The target was a bacterial TfoX N-terminal domain-containing protein: MWEERLKIFDAIVAKCPRFERKGKSMIYTSANGHMFGLLNKAGEIGFRYSKEVQENYIKEFNSDYYKSYGAVMKGYVLIPSNMLTDLDKLAEYLNESYDYVMSLPPK

The starting design was an 84-residue minibinder: SEELKEKIKKLLTKNPEMKKLGKKLDKYIDSALEEVEVPENEVFDKKVVKKYALSFVEILAAERSDDPFIYKIAKDGHEELLNQ

The two are predicted to dock like this:
């Protein structure tokens, strides 16, 4: 189950040449000193955006805020399970997330 | 919130390795708190503080996975918090 979700996450990142997957137990992508893609222990995938884009995508995907141990992660959108079959589209969403964190002050 | 930061720090520094981080720990907590939503009127009881502390150590382990020393401290801290 989690291993299947890691396989999906890696397949998404494989379509994104500008960054790579990091981490062992907590799986993430980062750029410009900011994390932006996450896979938690529950197998949930989250992508980070500006507050406005986050709210729009939560509505569009009929999804929710992304959480870490119950704490809401700022700007993250929970990627619902019904979207996990379209890896090309998820790669587009993850590249958008990368563009967002590249627009932030370096960390 | 300064109250939440101090409560997280107090909880984490029960672990001597976390305490040894000194000002680095302050900086890491500040950085992690920027990544989570903290409602303005939230009451920081023991359960709530543990929630944010767990999120913090997960973020630290992820962001510092290239530093084996910090990564181990974060992973050990995560395990200790889960066993409380």
């Amino acid at each position: 189950m989690w291993e299947e979700r890691l396989k999906i996450f890696d397949a998404i990142v494989a379509k994104c040449p500008r960054f790579e997957r990091k981490g062992k137990s907590m799986i993430y992508t980062s750029a410009n000193g900011h994390m932006f893609g996450l896979l938690n222990k529950a197998g949930e995938i989250g992508f980070r955006y500006s507050k406005e884009v986050q709210e729009n995508y939560i509505k569009e995907f009929n999804s929710d805020y992304y959480k870490s141990y119950g704490a809401v992660m700022k700007g993250y959108v929970l990627i619902p399970s019904n979207m996990l079959t379209d890896l090309d589209k998820l790669a587009e969403y993850l590249n958008e997330s990368y563009d967002y964190v590249m627009s932030l002050p370096p960390k | 919130s300064e109250e939440l930061k101090e409560k997280i720090k107090k909880l984490l520094t029960k672990n001597p390795e976390m305490k040894k981080l000194g000002k680095k720990l302050d900086k890491y907590i500040d950085s992690a708190l920027e990544e989570v939503e903290v409602p303005e009127n939230e009451v920081f009881d023991k359960k709530v503080v543990k929630k944010y502390a767990l999120s913090f150590v997960e973020i630290l382990a992820a962001e510092r996975s290239d530093d084996p020393f910090i990564y181990k401290i974060a992973k050990d801290g995560h395990e200790e918090l889960l066993n409380q």

All structures and binding outcomes here were computed, not measured. The site centred on a target loop, S68 to K74, together with M26, Y28, M35 and K107. The binder's fourth helix lay against Y69 and the methionines, while the end of its third helix and the following loop paired with the backbone of target V72 and K74. Each round began from the baseline, the best design so far.

Round 1 made the substitution K47->A in the binder's fourth helix, where the lysine had no lasting target contact. When it was introduced, predicted binding held steady, and the baseline stayed. The alanine also made no contact, suggesting that this side chain mattered little.

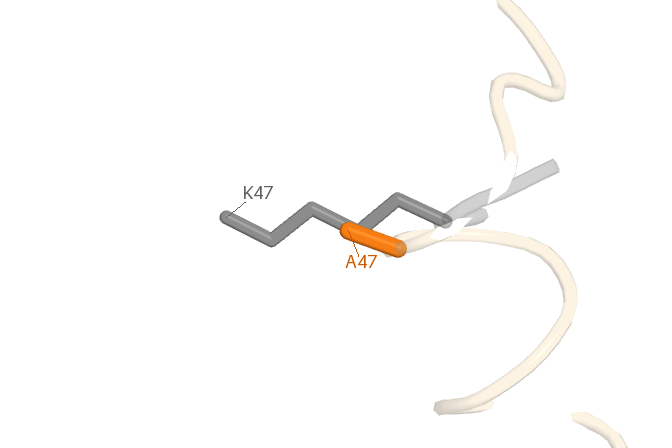
Binder K47->A, with the old side chain gray and the new one orange; target residues, blue in close-ups, are too distant to appear here. The close-ups each come from a single predicted structure, whose polar contacts are dashed; a bond that most other predictions lack is treated as absent in the text.

Round 2 combined K51->Y, Y52->L and E58->F in the fourth helix. Binder K51 had rested against target Y69, G70 and A71, and Y52 against A71, while E58 had touched M26 and Y69 and hydrogen-bonded to S68. This variant was predicted to bind far less tightly than the baseline and was dropped. It could not be placed reliably on the target. Phenylalanine cannot make the S68 bond, but no substitution could be blamed individually.

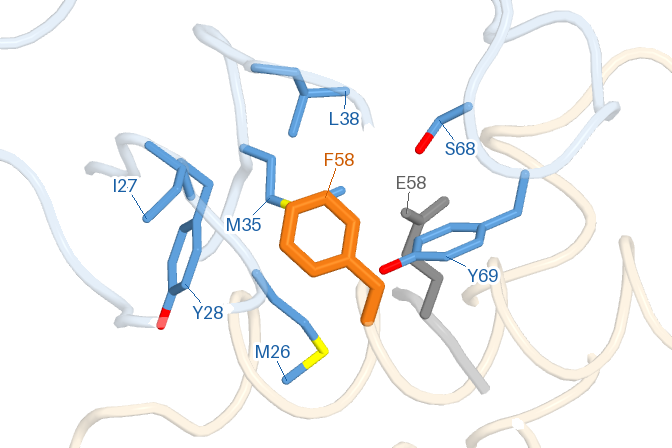
Binder E58->F, with target M26, I27, Y28, M35, L38, S68 and Y69.

Round 3 tried K51->N alone, shortening the binder side chain that lay along target Y69, G70 and A71. The sequence containing it was predicted to bind more tightly and became the baseline. Asparagine touched only Y69. Elsewhere, binder E35 gained a salt bridge to target R48 and S55 a hydrogen bond to the S68 backbone, while E58 traded M26 and Y69 for L38 and A62 lost its bond to Y28. The gain may have come from this wider resettling.

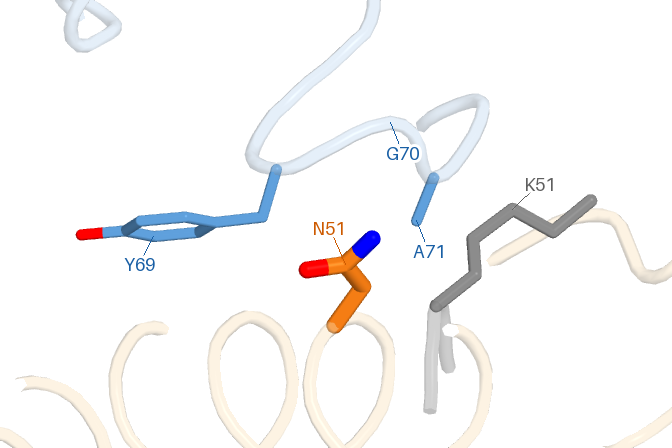
Binder K51->N, with target Y69, G70 and A71.

Round 4 brought together E34->Q, V36->W and N51->W. Binder E34 had made a backbone hydrogen bond to target K74, loop residue V36 had touched A71, and N51 had touched Y69. Predicted affinity afterwards stood far below that of the baseline, which was retained. No dependable binding arrangement emerged; two tryptophans may have been too bulky beside the target loop.

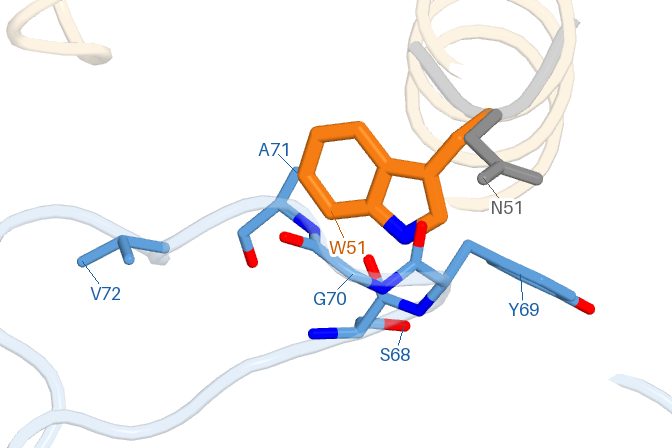
Binder N51->W, laid onto the earlier design's pose, with target S68, Y69, G70, A71 and V72.

Round 5 made S65->E in a binder loop, where serine had touched target K22 and hydrogen-bonded to Y28. With this substitution, modelled binding declined, so it was not kept. Glutamate formed a salt bridge with K22 and bonded to S30 instead of Y28. These contacts did not clearly explain the decline, but a new salt bridge evidently guaranteed no gain.

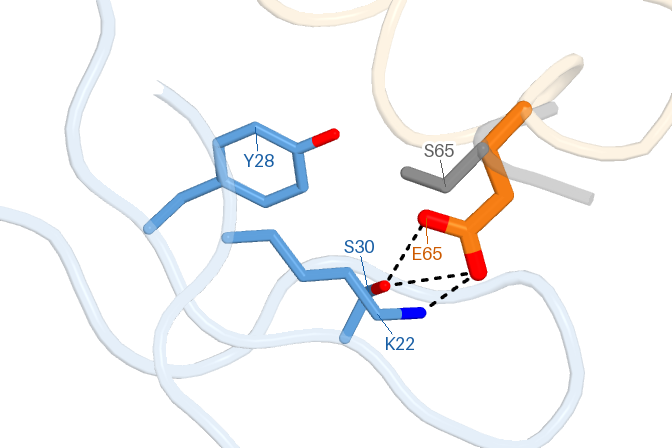
Binder S65->E, with target K22, Y28 and S30.

Round 6 combined Y52->F, I59->V and L82->F. Binder Y52 had leaned on target A71 and I59 on M73, while L82, in the fifth helix, had grazed Y69. The variant was expected to bind much less tightly than the baseline and was set aside. Its position on the target was uncertain, leaving unexplained why such modest changes together cost so much.

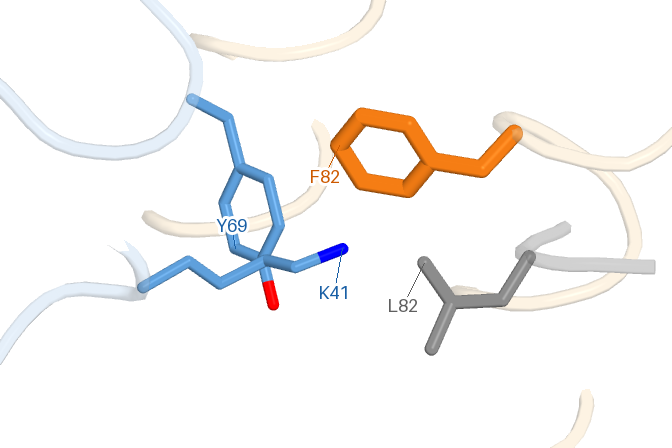
Binder L82->F, laid onto the earlier design's pose, with target K41 and Y69.

Round 7 made V36->L, N51->K and H78->E. Binder V36 had touched target A71 and N51 had touched Y69; H78, in the fifth helix, had lain against M26 and Y69 and hydrogen-bonded to the latter. The resulting sequence was predicted to bind far more tightly and became the baseline.

L36 now reached target M73, and the restored K51 lay against G70 and A71. E78 kept the Y69 hydrogen bond and added a salt bridge to target K41. Leucine's longer hydrophobic side chain plausibly suited the methionine, as the carboxylate suited the lysine, though their contributions were not separated.

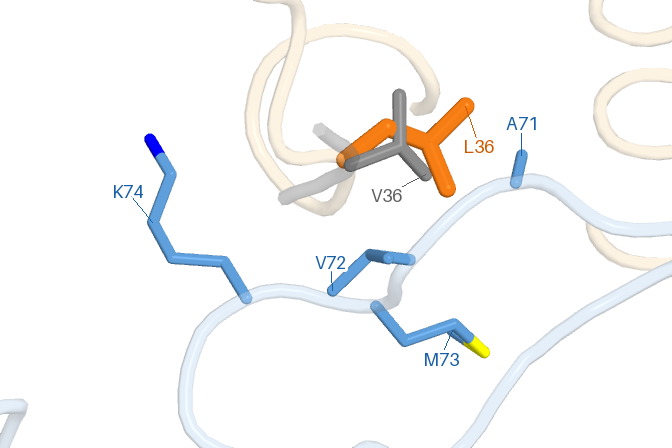
Binder V36->L, with target A71, V72, M73 and K74.

Round 8 tried E35->D in the third helix, where glutamate had paired backbone to backbone with target K74 and formed a salt bridge with K107. Computed affinity stood level with that of the baseline, which remained in place. Aspartate preserved both interactions, so the shorter acid apparently sufficed.

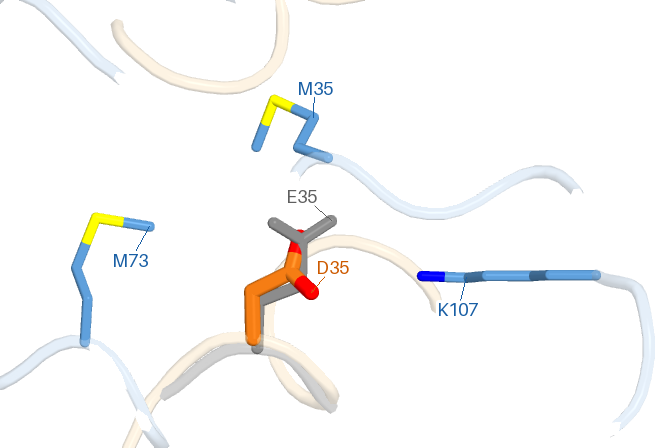
Binder E35->D, with target M35, M73 and K107.

Round 9 combined E37->R, K51->R and Y71->E. Binder E37 had touched target V72 and K74 and paired with the V72 backbone; K51 had met G70 and A71, and Y71 had met K24. When these were introduced, predicted binding fell sharply, and they were discarded. R37 kept the backbone bond and reached target Y65 but left K74, R51 added Y69, and E71 formed a salt bridge with K24. Binder K75 lost its bond to target S25. Positive charge near target K74 may have been unfavorable, although that change was not isolated.

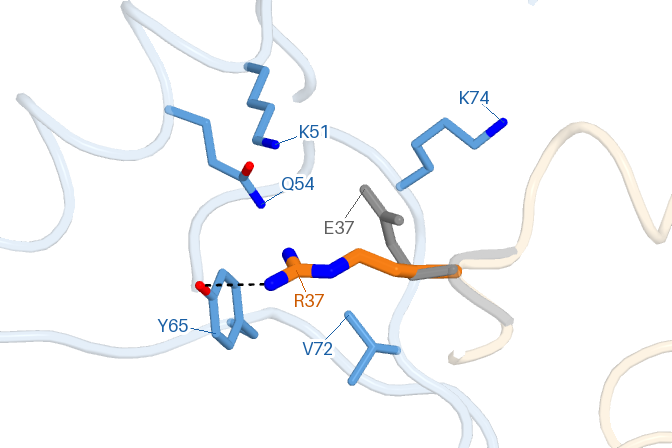
Binder E37->R, with target K51, Q54, Y65, V72 and K74.

Round 10 made E6->K in the first helix, K27->S in the third and F44->L in a loop, all at positions without persistent target contact. This variant was predicted to bind about as tightly as the baseline and was not adopted. The new residues also stayed off the target, which probably explained the tolerance.

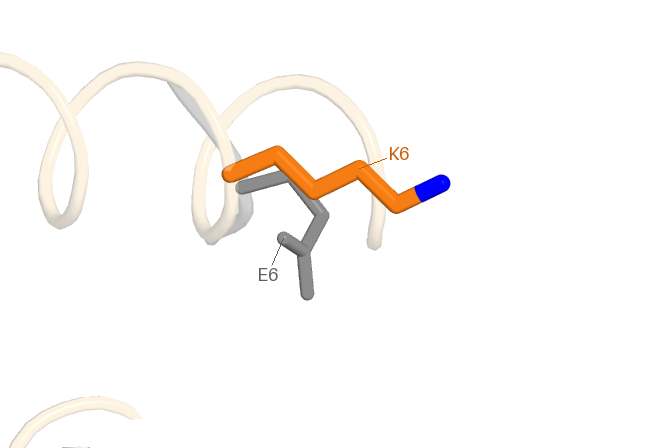
Binder E6->K, with no target residue near enough to draw.

Round 11 joined E35->D, S55->A and S65->E. Binder E35 had engaged target K74 and K107, S55 had hydrogen-bonded to S68, and S65 in this baseline had touched G23. The modelled sequence bound with essentially unchanged tightness, and the baseline stayed. D35 kept its partners, A55 only brushed the target loop, and E65 bonded to the backbone of G23 and K24. Gains may have offset losses, and the contrast with round 5 suggested that the effect of E65 depended on its surroundings.

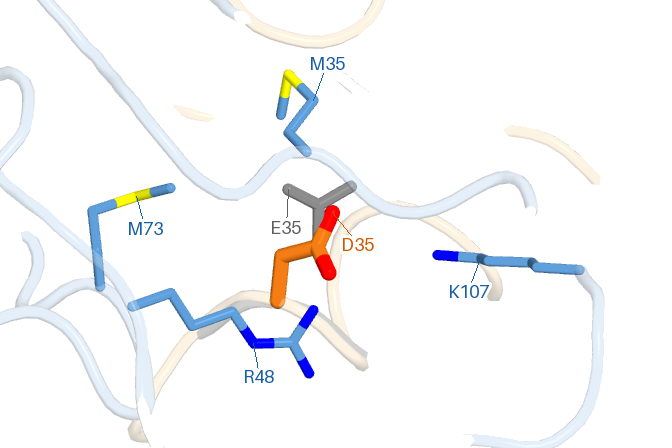
Binder E35->D, with target M35, R48, M73 and K107.

Round 12 tried E80->W at a fifth-helix position that had no regular target partner. Predicted affinity stood level with that of the baseline, which was kept. Tryptophan found no partner either, so its large surface presumably went unused.

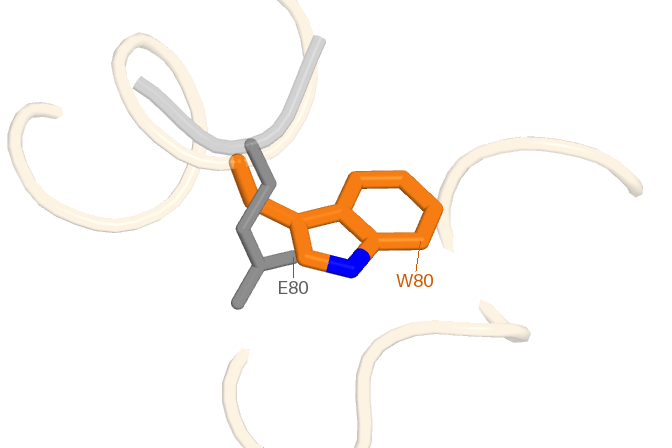
Binder E80->W, with no target residue close enough to show.

Round 13 combined E37->K, I59->V and E63->Y. Binder E37 had contacted target V72 and K74, I59 had rested on M73, and E63 on M35. Once these entered the design, computed binding declined steeply, and none was carried forward. K37 held V72 but lost K74, V59 only skimmed M35 and M73, and Y63 still met M35. Binder S31 also lost its bond to target K107. Charge reversal at position 37, as in round 9, or looser packing at 59 could have been responsible.

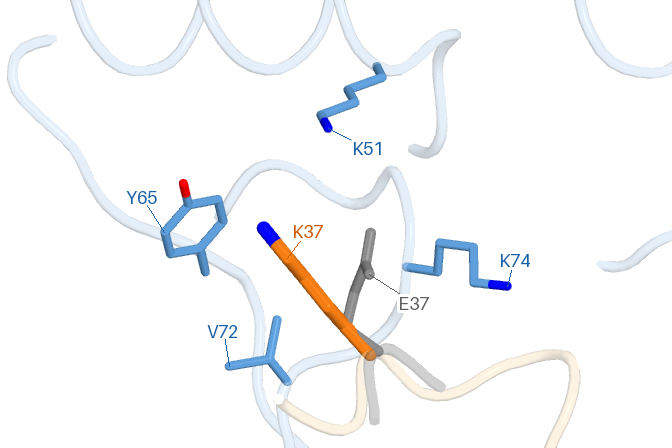
Binder E37->K, with target K51, Y65, V72 and K74.

Round 14 made S31->D, E35->D and E80->W. Binder S31 had hydrogen-bonded to target K107, E35 had engaged K74 and K107, and E80 had lacked a partner. The variant was expected to bind about as tightly as the baseline and did not replace it. D31 scarcely reached K107, and D35 kept only the K74 backbone bond, suggesting that the links to K107 contributed little.

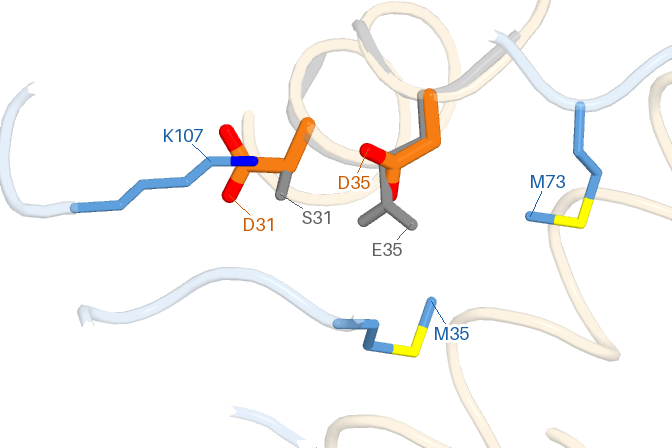
Binder E35->D and S31->D, with target M35, M73 and K107.

Round 15 tested E6->K alone, at a position away from the interface. The sequence containing it was predicted to bind with similar tightness, leaving the baseline unchanged. Lysine made no lasting contact, consistent with round 10.

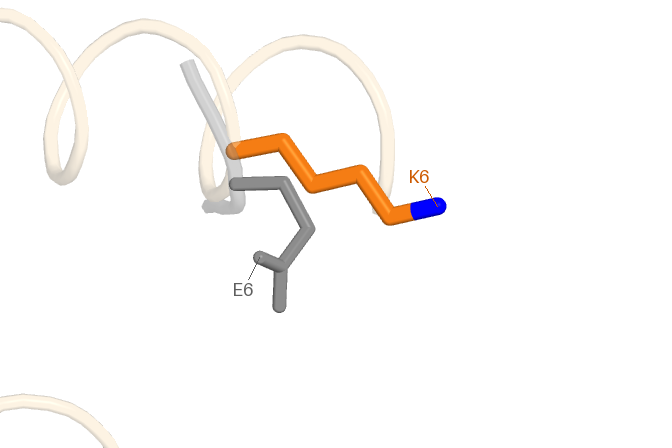
Binder E6->K, with no target residue within drawing range.

Round 16 combined E2->K, K27->S and S31->D. Of these binder residues, only S31 had held the target, through its bond to K107. Modelled affinity afterwards stood level with that of the baseline, which was retained. None of the new residues made a stable contact, and binder E35 lost its salt bridge to K107, again implying that this terminal lysine was a dispensable partner.

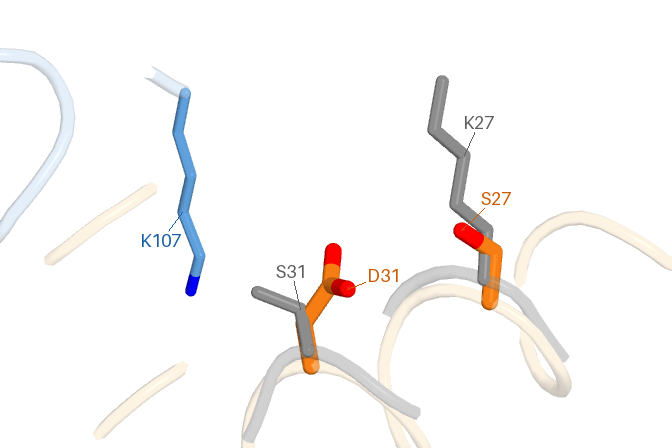
Binder S31->D and K27->S, with target K107.

The best design overall came from round 7: SEELKEKIKKLLTKNPEMKKLGKKLDKYIDSALEELEVPENEVFDKKVVKKYALSFVEILAAERSDDPFIYKIAKDGEEELLNQ

It differed from the start only by V36->L and H78->E and was predicted to bind far more tightly, with a confidently modelled interface.

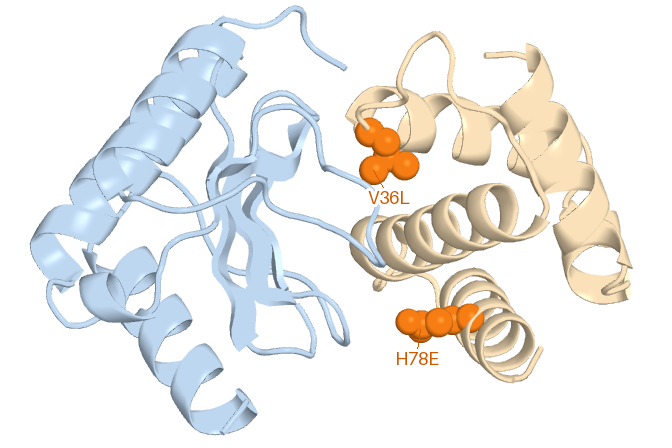
The final complex, with the target pale blue, the binder pale orange and the side chains that differ from the start as orange spheres.

The predictions favored a binder that followed the target's S68 to K74 loop closely. Binder positions 35 and 37 supplied backbone pairing, with either acid tolerated at 35 and glutamate retained at 37. Aliphatic L36 and I59 covered target M73, K51 and Y52 lay against A71, and a small A62 fitted against M26 and Y28. Binder L54, E58, E78 and L82 surrounded target Y69, with E58 also bonding to S68 and E78 pairing with K41.

The predictions disfavored combinations that put a positive charge at binder position 37, an aromatic ring at 51 or the smaller valine at 59, although none of these was tested alone. Substitutions away from the interface offered no predicted gain, and bonds to target K107 appeared optional.